The target is a Streptomyces Fic family toxin from a toxin-antitoxin system, possibly just one domain of it.

Target sequence: MTAQNLLALAGELPGDPACEDLSKLDAVLARPCARYLGREVCGTDWLKAAAMLETAVRLRPLEKHNDLFAWVIARVFLDMNGHWLDAPPEAALDLVSDSRHGRVTVPQIAARLRKWAAG

Starting nanobody, numbered sequentially along the chain: QVQLVESGGGLVQAGGSLRLSCAASGFTFSMSITHWYRQAPGKEREWVAAIDAKIGLIHYADSVKGRFTISRDNAKNTVYLQMNSLKPEDTAVYYCNVRLTDGGFTQAQYWGQGTQVTVSA

Structure prediction before any mutation:
Amino acid sequence: MTAQNLLALAGELPGDPACEDLSKLDAVLARPCARYLGREVCGTDWLKAAAMLETAVRLRPLEKHNDLFAWVIARVFLDMNGHWLDAPPEAALDLVSDSRHGRVTVPQIAARLRKWAAG
Amino acid sequence: QVQLVESGGGLVQAGGSLRLSCAASGFTFSMSITHWYRQAPGKEREWVAAIDAKIGLIHYADSVKGRFTISRDNAKNTVYLQMNSLKPEDTAVYYCNVRLTDGGFTQAQYWGQGTQVTVSA
């Protein structure tokens, strides 16, 4: 997944919101590849998706609809890796809201995402 | 009404090629991702490949990487799976799956009926 893929994805959101700082997209993409003391921090697709969701909703790379953008990034990443999320819209909204407000950690986000996995 | 129709399956010898088609109709969702899955008798369904033709993402399962190519023809609203260097292990019913969203948190998925691929030694 590249910054150009994220920009194309943003173009599908209501109103085609502009990205005001492209370096924030690079930050979102860097989170799943992060290593600490020589080991991979996000060892599963679920942790990678959760890290991107958290980073996007907190850095807010778009002029608007960053909550939806964060959700769609995570959903598309998991979908493109063969994972279907059977998430009710209200529950998905709650997860993104909890992430934006710092009420959940990356592992807790990943656990919620995995709970919705249908395949 | 969303309909997905797979075609192009058949019997082929190992090392051969087949091209599967998934023709879609009746959907108006702003975003879609098309998948190929396969299921051999007595096994769990296995994800094979995905394409989001609009944003340009393509991804493959490791077992088919380098041998299979997924592509889309926007004019025909059809997704293809070109399968080269086929092995007996590729024998399965191949299913097309489309995952749609309205650009919000609402989502749905649809399955085709499947097409049989048989690879003989």
């Amino acid at each position: 997944m590249t910054a150009q893929n994220l920009l194309a994805l943003a173009g599908e959101l209501p109103g085609d919101p502009a990205c005001e700082d492209l370096s924030k997209l690079d930050a979102v993409l860097a989170r799943p590849c992060a290593r600490y003391l020589g080991r991979e921090v996000c060892g599963t697709d679920w942790l990678k998706a959760a890290a991107m969701l958290e980073t996007a909703v907190r850095l807010r790379p778009l002029e608007k609809h960053n909550d939806l953008f964060a959700w769609v990034i995570a959903r598309v990443f998991l979908d493109m890796n063969g994972h279907w999320l059977d998430a009710p819209p209200e529950a998905a909204l709650d997860l993104v809201s909890d992430s934006r407000h710092g009420r959940v950690t990356v592992p807790q986000i990943a656990a919620r995402l995995r709970k919705w996995a249908a395949g | 009404q969303v309909q997905l129709v797979e075609s192009g399956g058949g019997l082929v010898q190992a090392g051969g090629s087949l091209r599967l088609s998934c023709a879609a109709s009746g959907f108006t969702f702003s975003m879609s991702i098309t998948h190929w899955y396969r299921q051999a008798p007595g096994k769990e369904r296995e994800w094979v490949a995905a394409i989001d033709a609009k944003i340009g993402l393509i991804h493959y399962a490791d077992s088919v990487k380098g041998r299979f190519t997924i592509s889309r023809d926007n004019a025909k609203n059809t997704v293809y799976l070109q399968m080269n260097s086929l092995k007996p292990e590729d024998t399965a019913v191949y299913y097309c799956n489309v995952r749609l969203t309205d650009g919000g948190f609402t989502q749905a998925q649809y399955w085709g009926q499947g097409t049989q691929v048989t690879v003989s030694a």

Every structure and outcome here is a computed prediction, with nothing measured in a lab.

Q: The nanobody's CDR3 residue Gly103 grazes the target's Pro14 and Leu68. What does Gly103Pro do?

A: It comes out behind the starting design, which remains the baseline, and the model cannot place the variant reliably. Proline may deny the loop a bend that glycine allows.

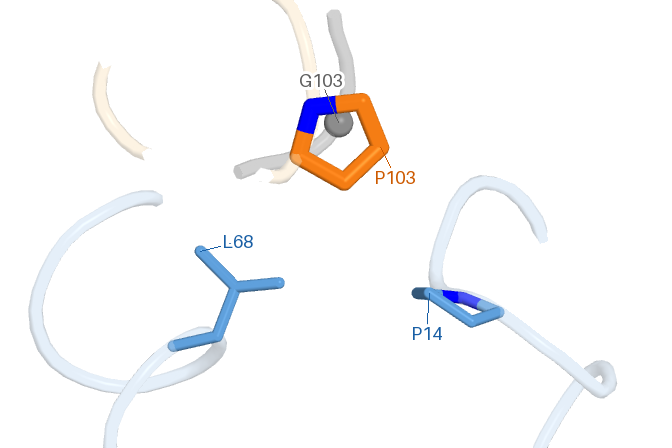
Gly103Pro near the target's Pro14 and Leu68, with the old side chain gray, the new one orange and target residues blue. Throughout, dashed lines are the polar contacts of just the one model drawn; the discussion ignores those that don't recur across predictions.

Q: Leu57, in CDR2, rests against the target's Met1, Asn5 and Met80. How does Leu57Pro fare?

A: Predicted affinity is lower, and the binding position becomes uncertain. Proline's rigid ring and missing backbone NH may distort CDR2.

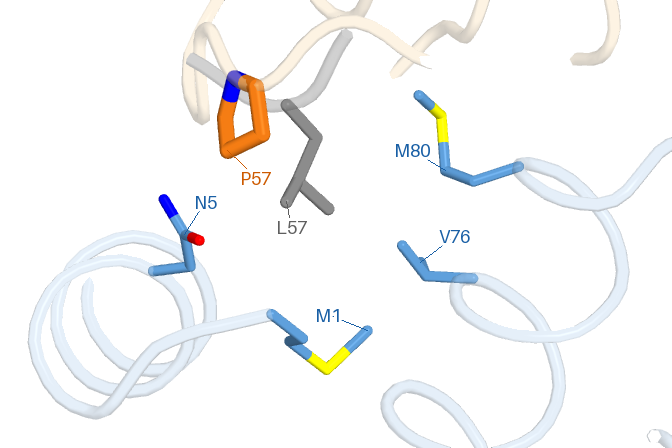
Leu57Pro laid onto the earlier design's pose, with the target's Met1, Asn5, Val76 and Met80.

Q: What about Thr106Arg, at a CDR3 residue that brushes the target's Pro89?

A: The prediction hardly moves, so the baseline stays. Arg106 finds no lasting partner. Elsewhere, the binder's Tyr37 gains a hydrogen bond to the target's Gly82 backbone and Arg99 leans on the target's Asp79, without evident benefit.

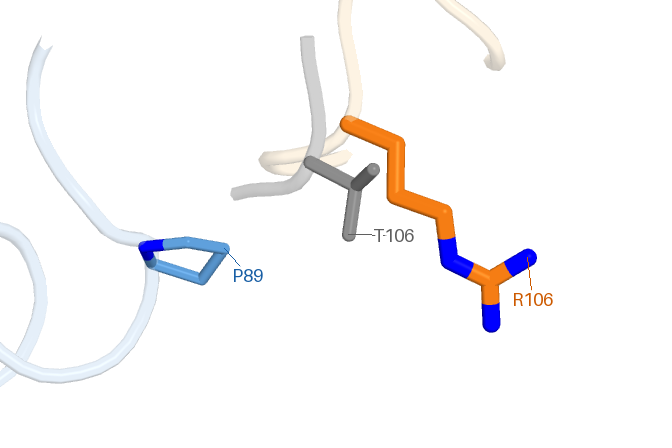
Thr106Arg beside the target's Pro89.

Q: Leu57Phe puts an aromatic ring where leucine meets the target's Met1, Asn5 and Met80. What happens?

A: Computed binding goes down, and no dependable pose emerges. The ring may be too bulky for this spot.

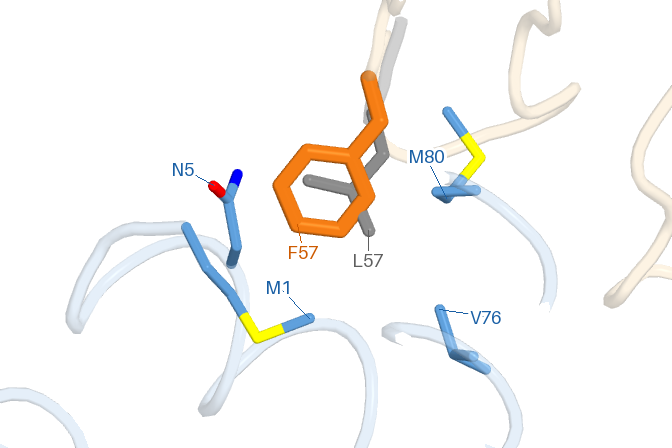
Leu57Phe with the target's Met1, Asn5, Val76 and Met80.

Q: Ile58, in CDR2, only skims the target's Met80. How does Ile58Met compare?

A: The calculation disfavors it and leaves the complex uncertain. So light a contact explains little; the branched isoleucine may instead support the binder's own strand.

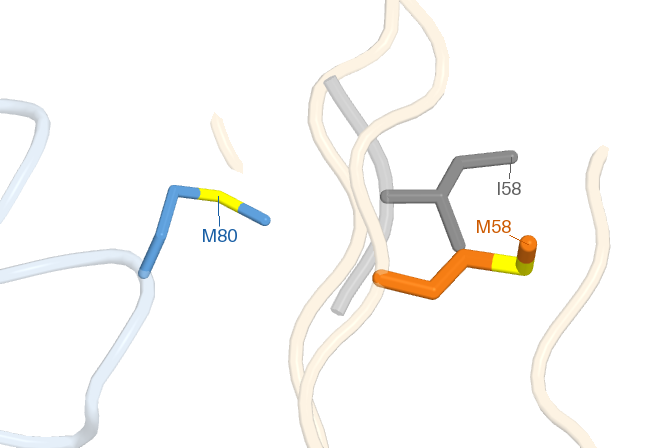
Ile58Met near the target's Met80.

Q: In CDR1, Met31 touches the target's Glu12, and Ile33 its Val76, Asp79 and Met80. Gln107, in CDR3, lies against the target's Trp84 and hydrogen-bonds to the Leu85 backbone. What does Met31Asn/Ile33Val/Gln107Phe do?

A: It is inferior by the score, with no reliable placement. Trimming hydrophobic side chains or removing glutamine's polar group could be responsible, but this trial cannot separate them.

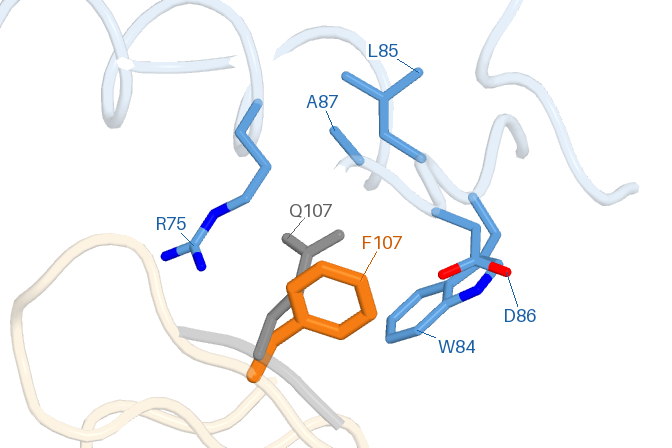
Gln107Phe with the target's Arg75, Trp84, Leu85, Asp86 and Ala87.

Q: His35, in CDR1, sits against the target's Asp79 and hydrogen-bonds to it. What follows from His35Tyr?

A: Predicted affinity is far lower, and the pose is in doubt. Tyrosine can also donate a hydrogen bond, but its longer reach probably overshoots the aspartate and crowds the interface.

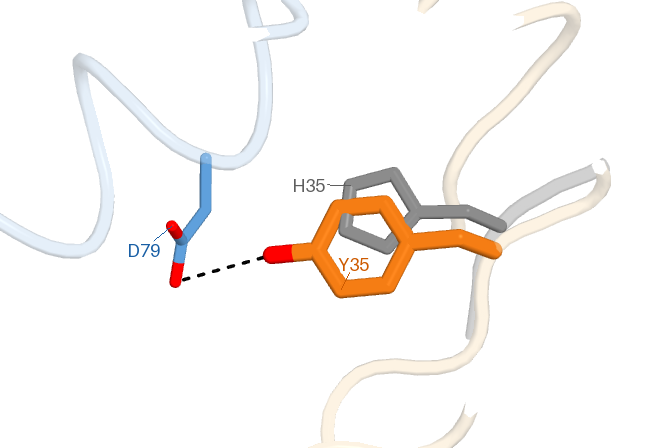
His35Tyr beside the target's Asp79.

Q: Leu57Gly removes the side chain that touches the target's Met1, Asn5 and Met80. Does that matter?

A: Computed binding is about level, and the baseline stays. Gly57 makes no stable contact, Ile33 loses the target's Val76, and Ile55 loses its Ala8. Meanwhile, Arg99 settles against the target's Asp79 and the Gly104 backbone bonds to its Arg75. Position 57 apparently tolerates an empty space better than proline or an aromatic ring.

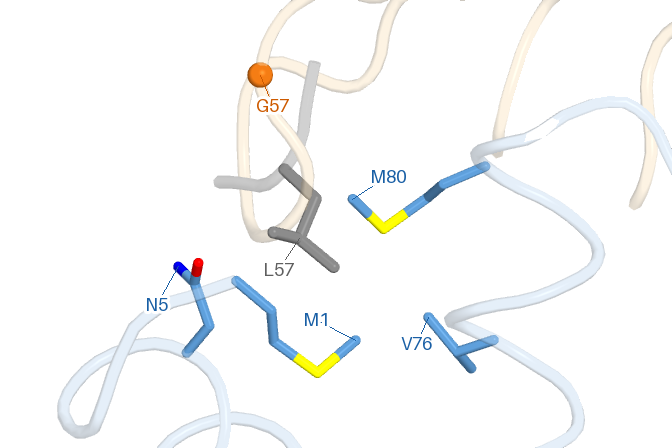
Leu57Gly with the target's Met1, Asn5, Val76 and Met80.

Q: Asp52, in CDR2, lies against the target's Met80. What is the effect of Asp52Phe?

A: It comes out far ahead in the prediction and becomes the baseline. Phe52 contacts the target's Val76, and Tyr37 bonds to the Gly82 backbone. That bond also appeared with Thr106Arg to no advantage, so the likelier cause is replacing a charge, costly to bury, with a ring suited to this hydrophobic helix face.

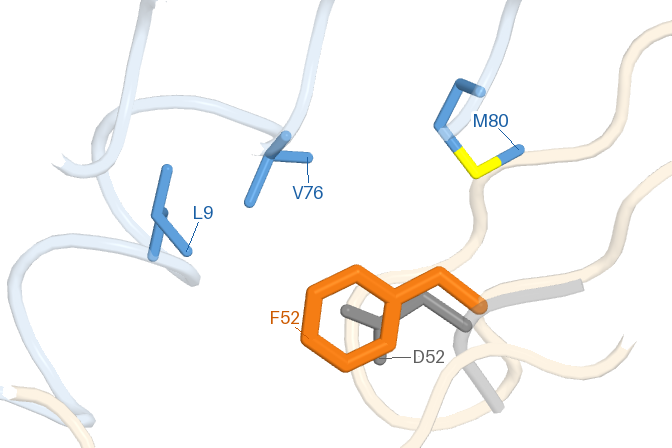
Asp52Phe with the target's Leu9, Val76 and Met80.

Q: In CDR3, Arg99 forms a salt bridge with the target's Asp79 and touches Trp84. Gly104 skirts the target's Leu68, Trp71, Val72 and Arg75, while Phe105 nestles among Leu68, Trp71, Pro89, Ala92 and Leu93. How does Arg99Gly/Gly104Ala/Phe105His fare?

A: Computed binding goes down. The salt bridge disappears, Ala104 only grazes the target's Leu68 and Trp71, and His105 keeps just a faint contact with Pro89. Gln107 also loses its bond to the target's Leu85. Losing the charge pair and the hydrophobic packing could each matter, though no mutation is isolated.

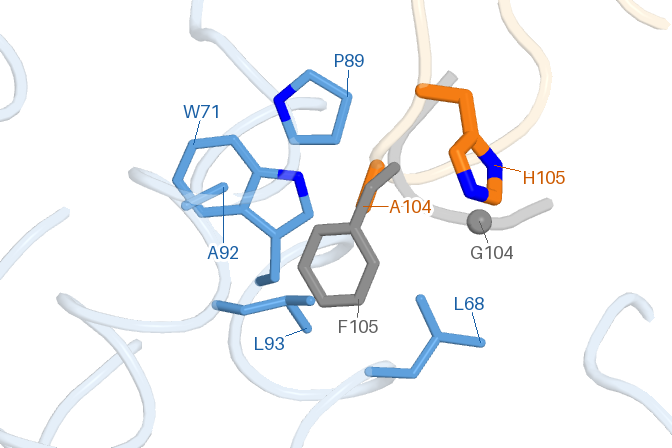
Phe105His and Gly104Ala with the target's Leu68, Trp71, Pro89, Ala92 and Leu93.

Q: Ser32, in CDR1, has no consistent contact with the target. What does Ser32Ala do?

A: The calculation sees little difference, and the baseline is kept. Ala32 likewise stays clear of the target, while His59 trades a bond to the target's Met80 backbone for contact with Asn81.

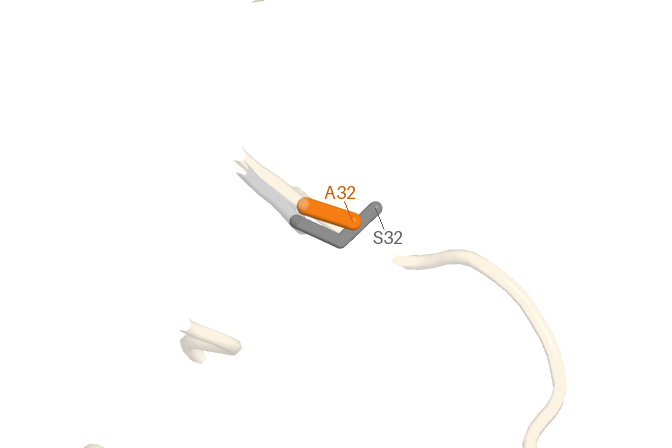
Ser32Ala, with no target residue close enough to draw.

Q: In CDR3, Leu100 and Thr106 lack lasting target contacts, while Gln107 touches the target's Trp84 and bonds to the Leu85 backbone. What about Leu100Ile/Thr106Leu/Gln107Arg?

A: Predicted affinity is higher, and all three mutations join the baseline. Leu106 now covers the target's Trp84, while Ile100 and Arg107 hold no regular contact. The Gly104 backbone gains a bond to the target's Trp71, and His59 again shifts toward Asn81. Leucine against the indole ring is a plausible contributor, but the credit belongs to the set.

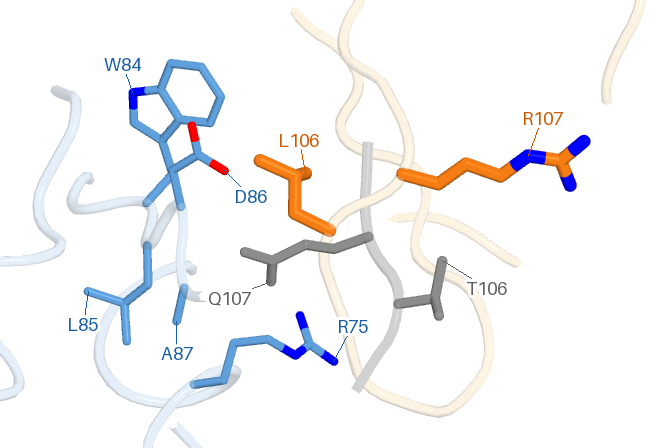
Gln107Arg and Thr106Leu with the target's Arg75, Trp84, Leu85, Asp86 and Ala87.

Q: Ile58 brushes the target's Met80, Thr101 in CDR3 rests on its Arg75, and Leu106 on its Trp84. How does Ile58Val/Thr101Asn/Leu106Val compare?

A: It falls behind in the prediction. Val58 still skims the target's Met80, Asn101 hydrogen-bonds to Arg75, and Val106 touches Arg75 and Trp84. These contacts do not explain the decline, and an added hydrogen bond evidently guarantees no gain.

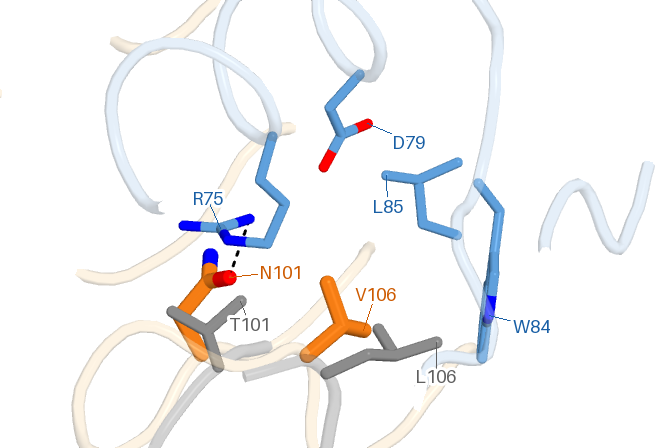
Leu106Val and Thr101Asn with the target's Arg75, Asp79, Trp84 and Leu85.

Q: Phe52 now meets the target's Val76 and Met80, Ile100 has no regular partner, and Leu106 meets Trp84. What does Phe52Asn/Ile100Val/Leu106Pro do?

A: This combination is disfavored by the calculation. Asn52 keeps only the target's Met80, Val100 grazes Trp84, and Pro106 lies along the loop from Trp84 to Ala87. Losing the ring at 52 fits the earlier result there, although either CDR3 mutation may contribute.

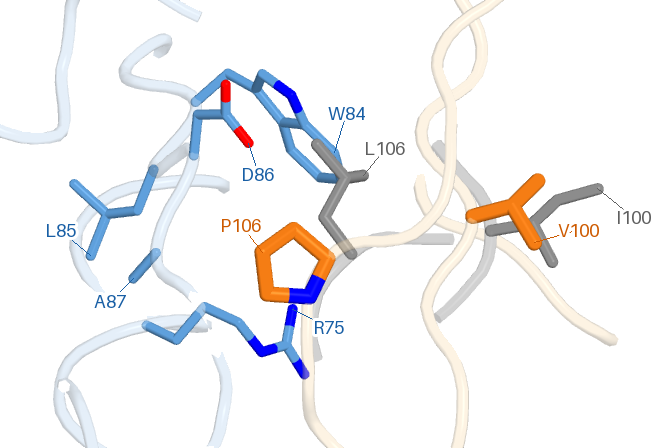
Leu106Pro and Ile100Val with the target's Arg75, Trp84, Leu85, Asp86 and Ala87.

Q: Ile55, in CDR2, touches the target's Ala8 and Leu9, and its backbone bonds to Asn5. What happens with Ile55Val?

A: Predicted affinity is essentially unchanged, so isoleucine stays. Val55 preserves those interactions and also rests against the target's Asn5, suggesting that either branched side chain suits this helix.

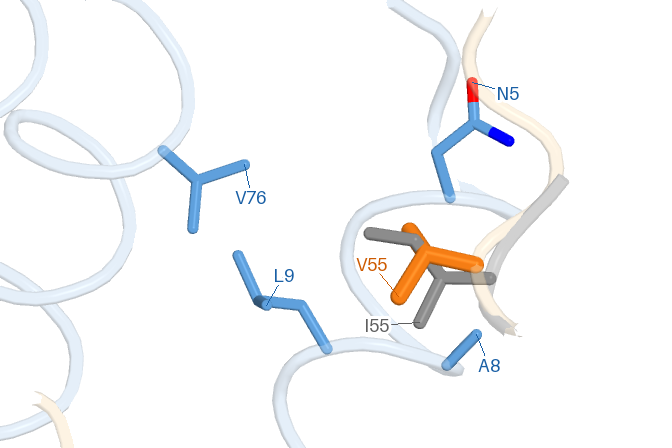
Ile55Val with the target's Asn5, Ala8, Leu9 and Val76.

Q: Ser32 still makes no persistent target contact. How does Ser32Ala fare on the current baseline?

A: It ties in the prediction and is not adopted. Alanine finds no partner either, so the hydroxyl seems unimportant.

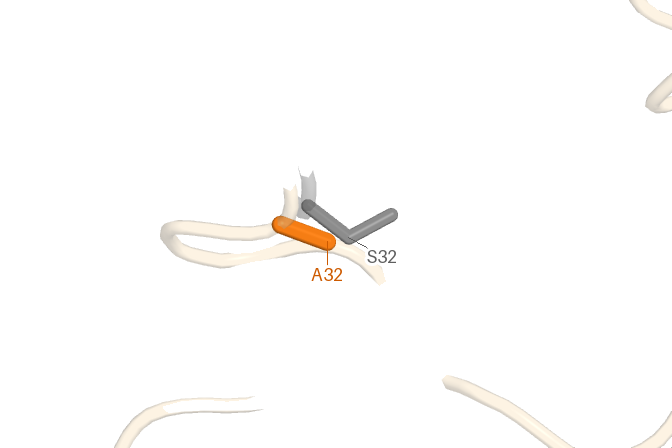
Ser32Ala, with no target residue near enough to show.

Q: Leu106 lies against the target's Trp84. What is the effect of Leu106Lys?

A: Computed binding goes down. Lys106 holds no contact, Arg107 takes its place against the target's Trp84, and Gly104 loses its bond to Trp71. Arginine at 106 was neutral when it replaced threonine, so the cost probably reflects losing leucine's packing more than adding a charge.

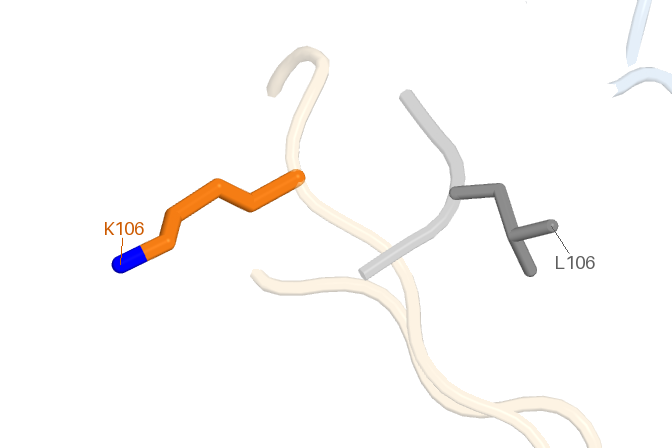
Leu106Lys, with the old binder laid onto the new pose and no target residue close enough to draw.

Q: Arg99 pairs with the target's Asp79 and touches Trp84. What does Arg99Phe do?

A: It is far inferior by the score, and the model cannot settle on a pose. Phenylalanine cannot form the salt bridge and probably leaves the aspartate poorly compensated, consistent with the decline in the trial containing Arg99Gly.

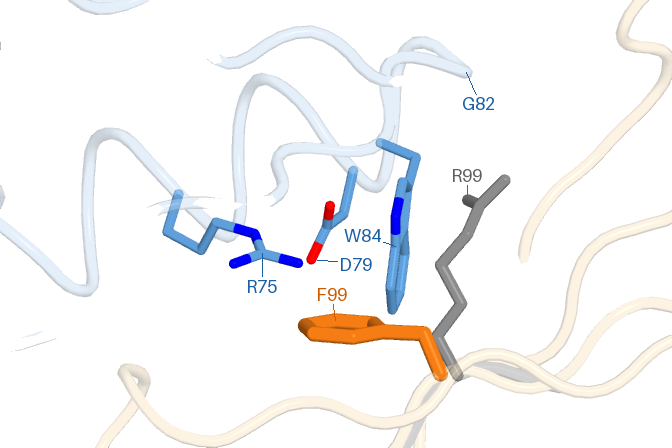
Arg99Phe with the target's Arg75, Asp79, Gly82 and Trp84.

The best design carries Asp52Phe/Leu100Ile/Thr106Leu/Gln107Arg. It comes out far ahead of the start in the prediction, with a confidently modelled interface.

Final sequence: QVQLVESGGGLVQAGGSLRLSCAASGFTFSMSITHWYRQAPGKEREWVAAIFAKIGLIHYADSVKGRFTISRDNAKNTVYLQMNSLKPEDTAVYYCNVRITDGGFLRAQYWGQGTQVTVSA

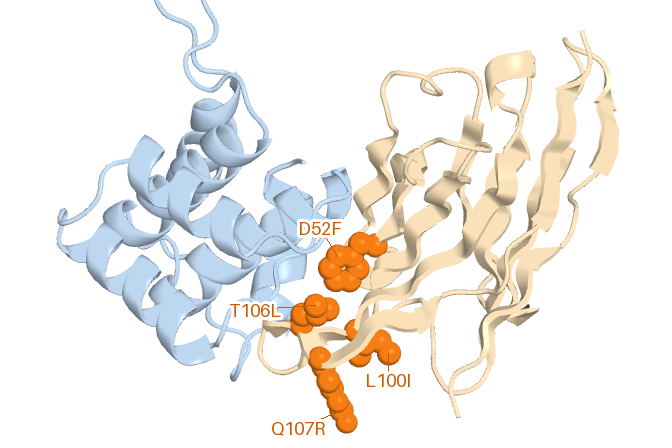
The final complex, with the target pale blue, the binder pale orange and side chains that differ from the start as orange spheres.

Against this target, the predictions favor polar partners for Asp79, surrounded by hydrophobic packing. The binder's His35 and Arg99 supply the hydrogen bond and salt bridge, and both are best kept. The target's Val76 and Met80 favor an aromatic ring at binder position 52, with Ile33, Trp47, Ala50 and His59 also surrounding Met80.

In CDR3, the predictions favor Leu106 against the target's Trp84. Phe105 covers the target's Trp71, Pro89, Ala92 and Leu93, and the Gly104 backbone bonds to Trp71 and Arg75, though these two binder residues were only changed within a larger set. At the target's first helix, isoleucine or valine serves at binder position 55, while Lys54 forms an untested salt bridge with Glu12.

The calculations argue against tyrosine at binder position 35, aspartate at 52, phenylalanine at 57 or 99, methionine at 58, proline at 57 or 103, and lysine in place of Leu106.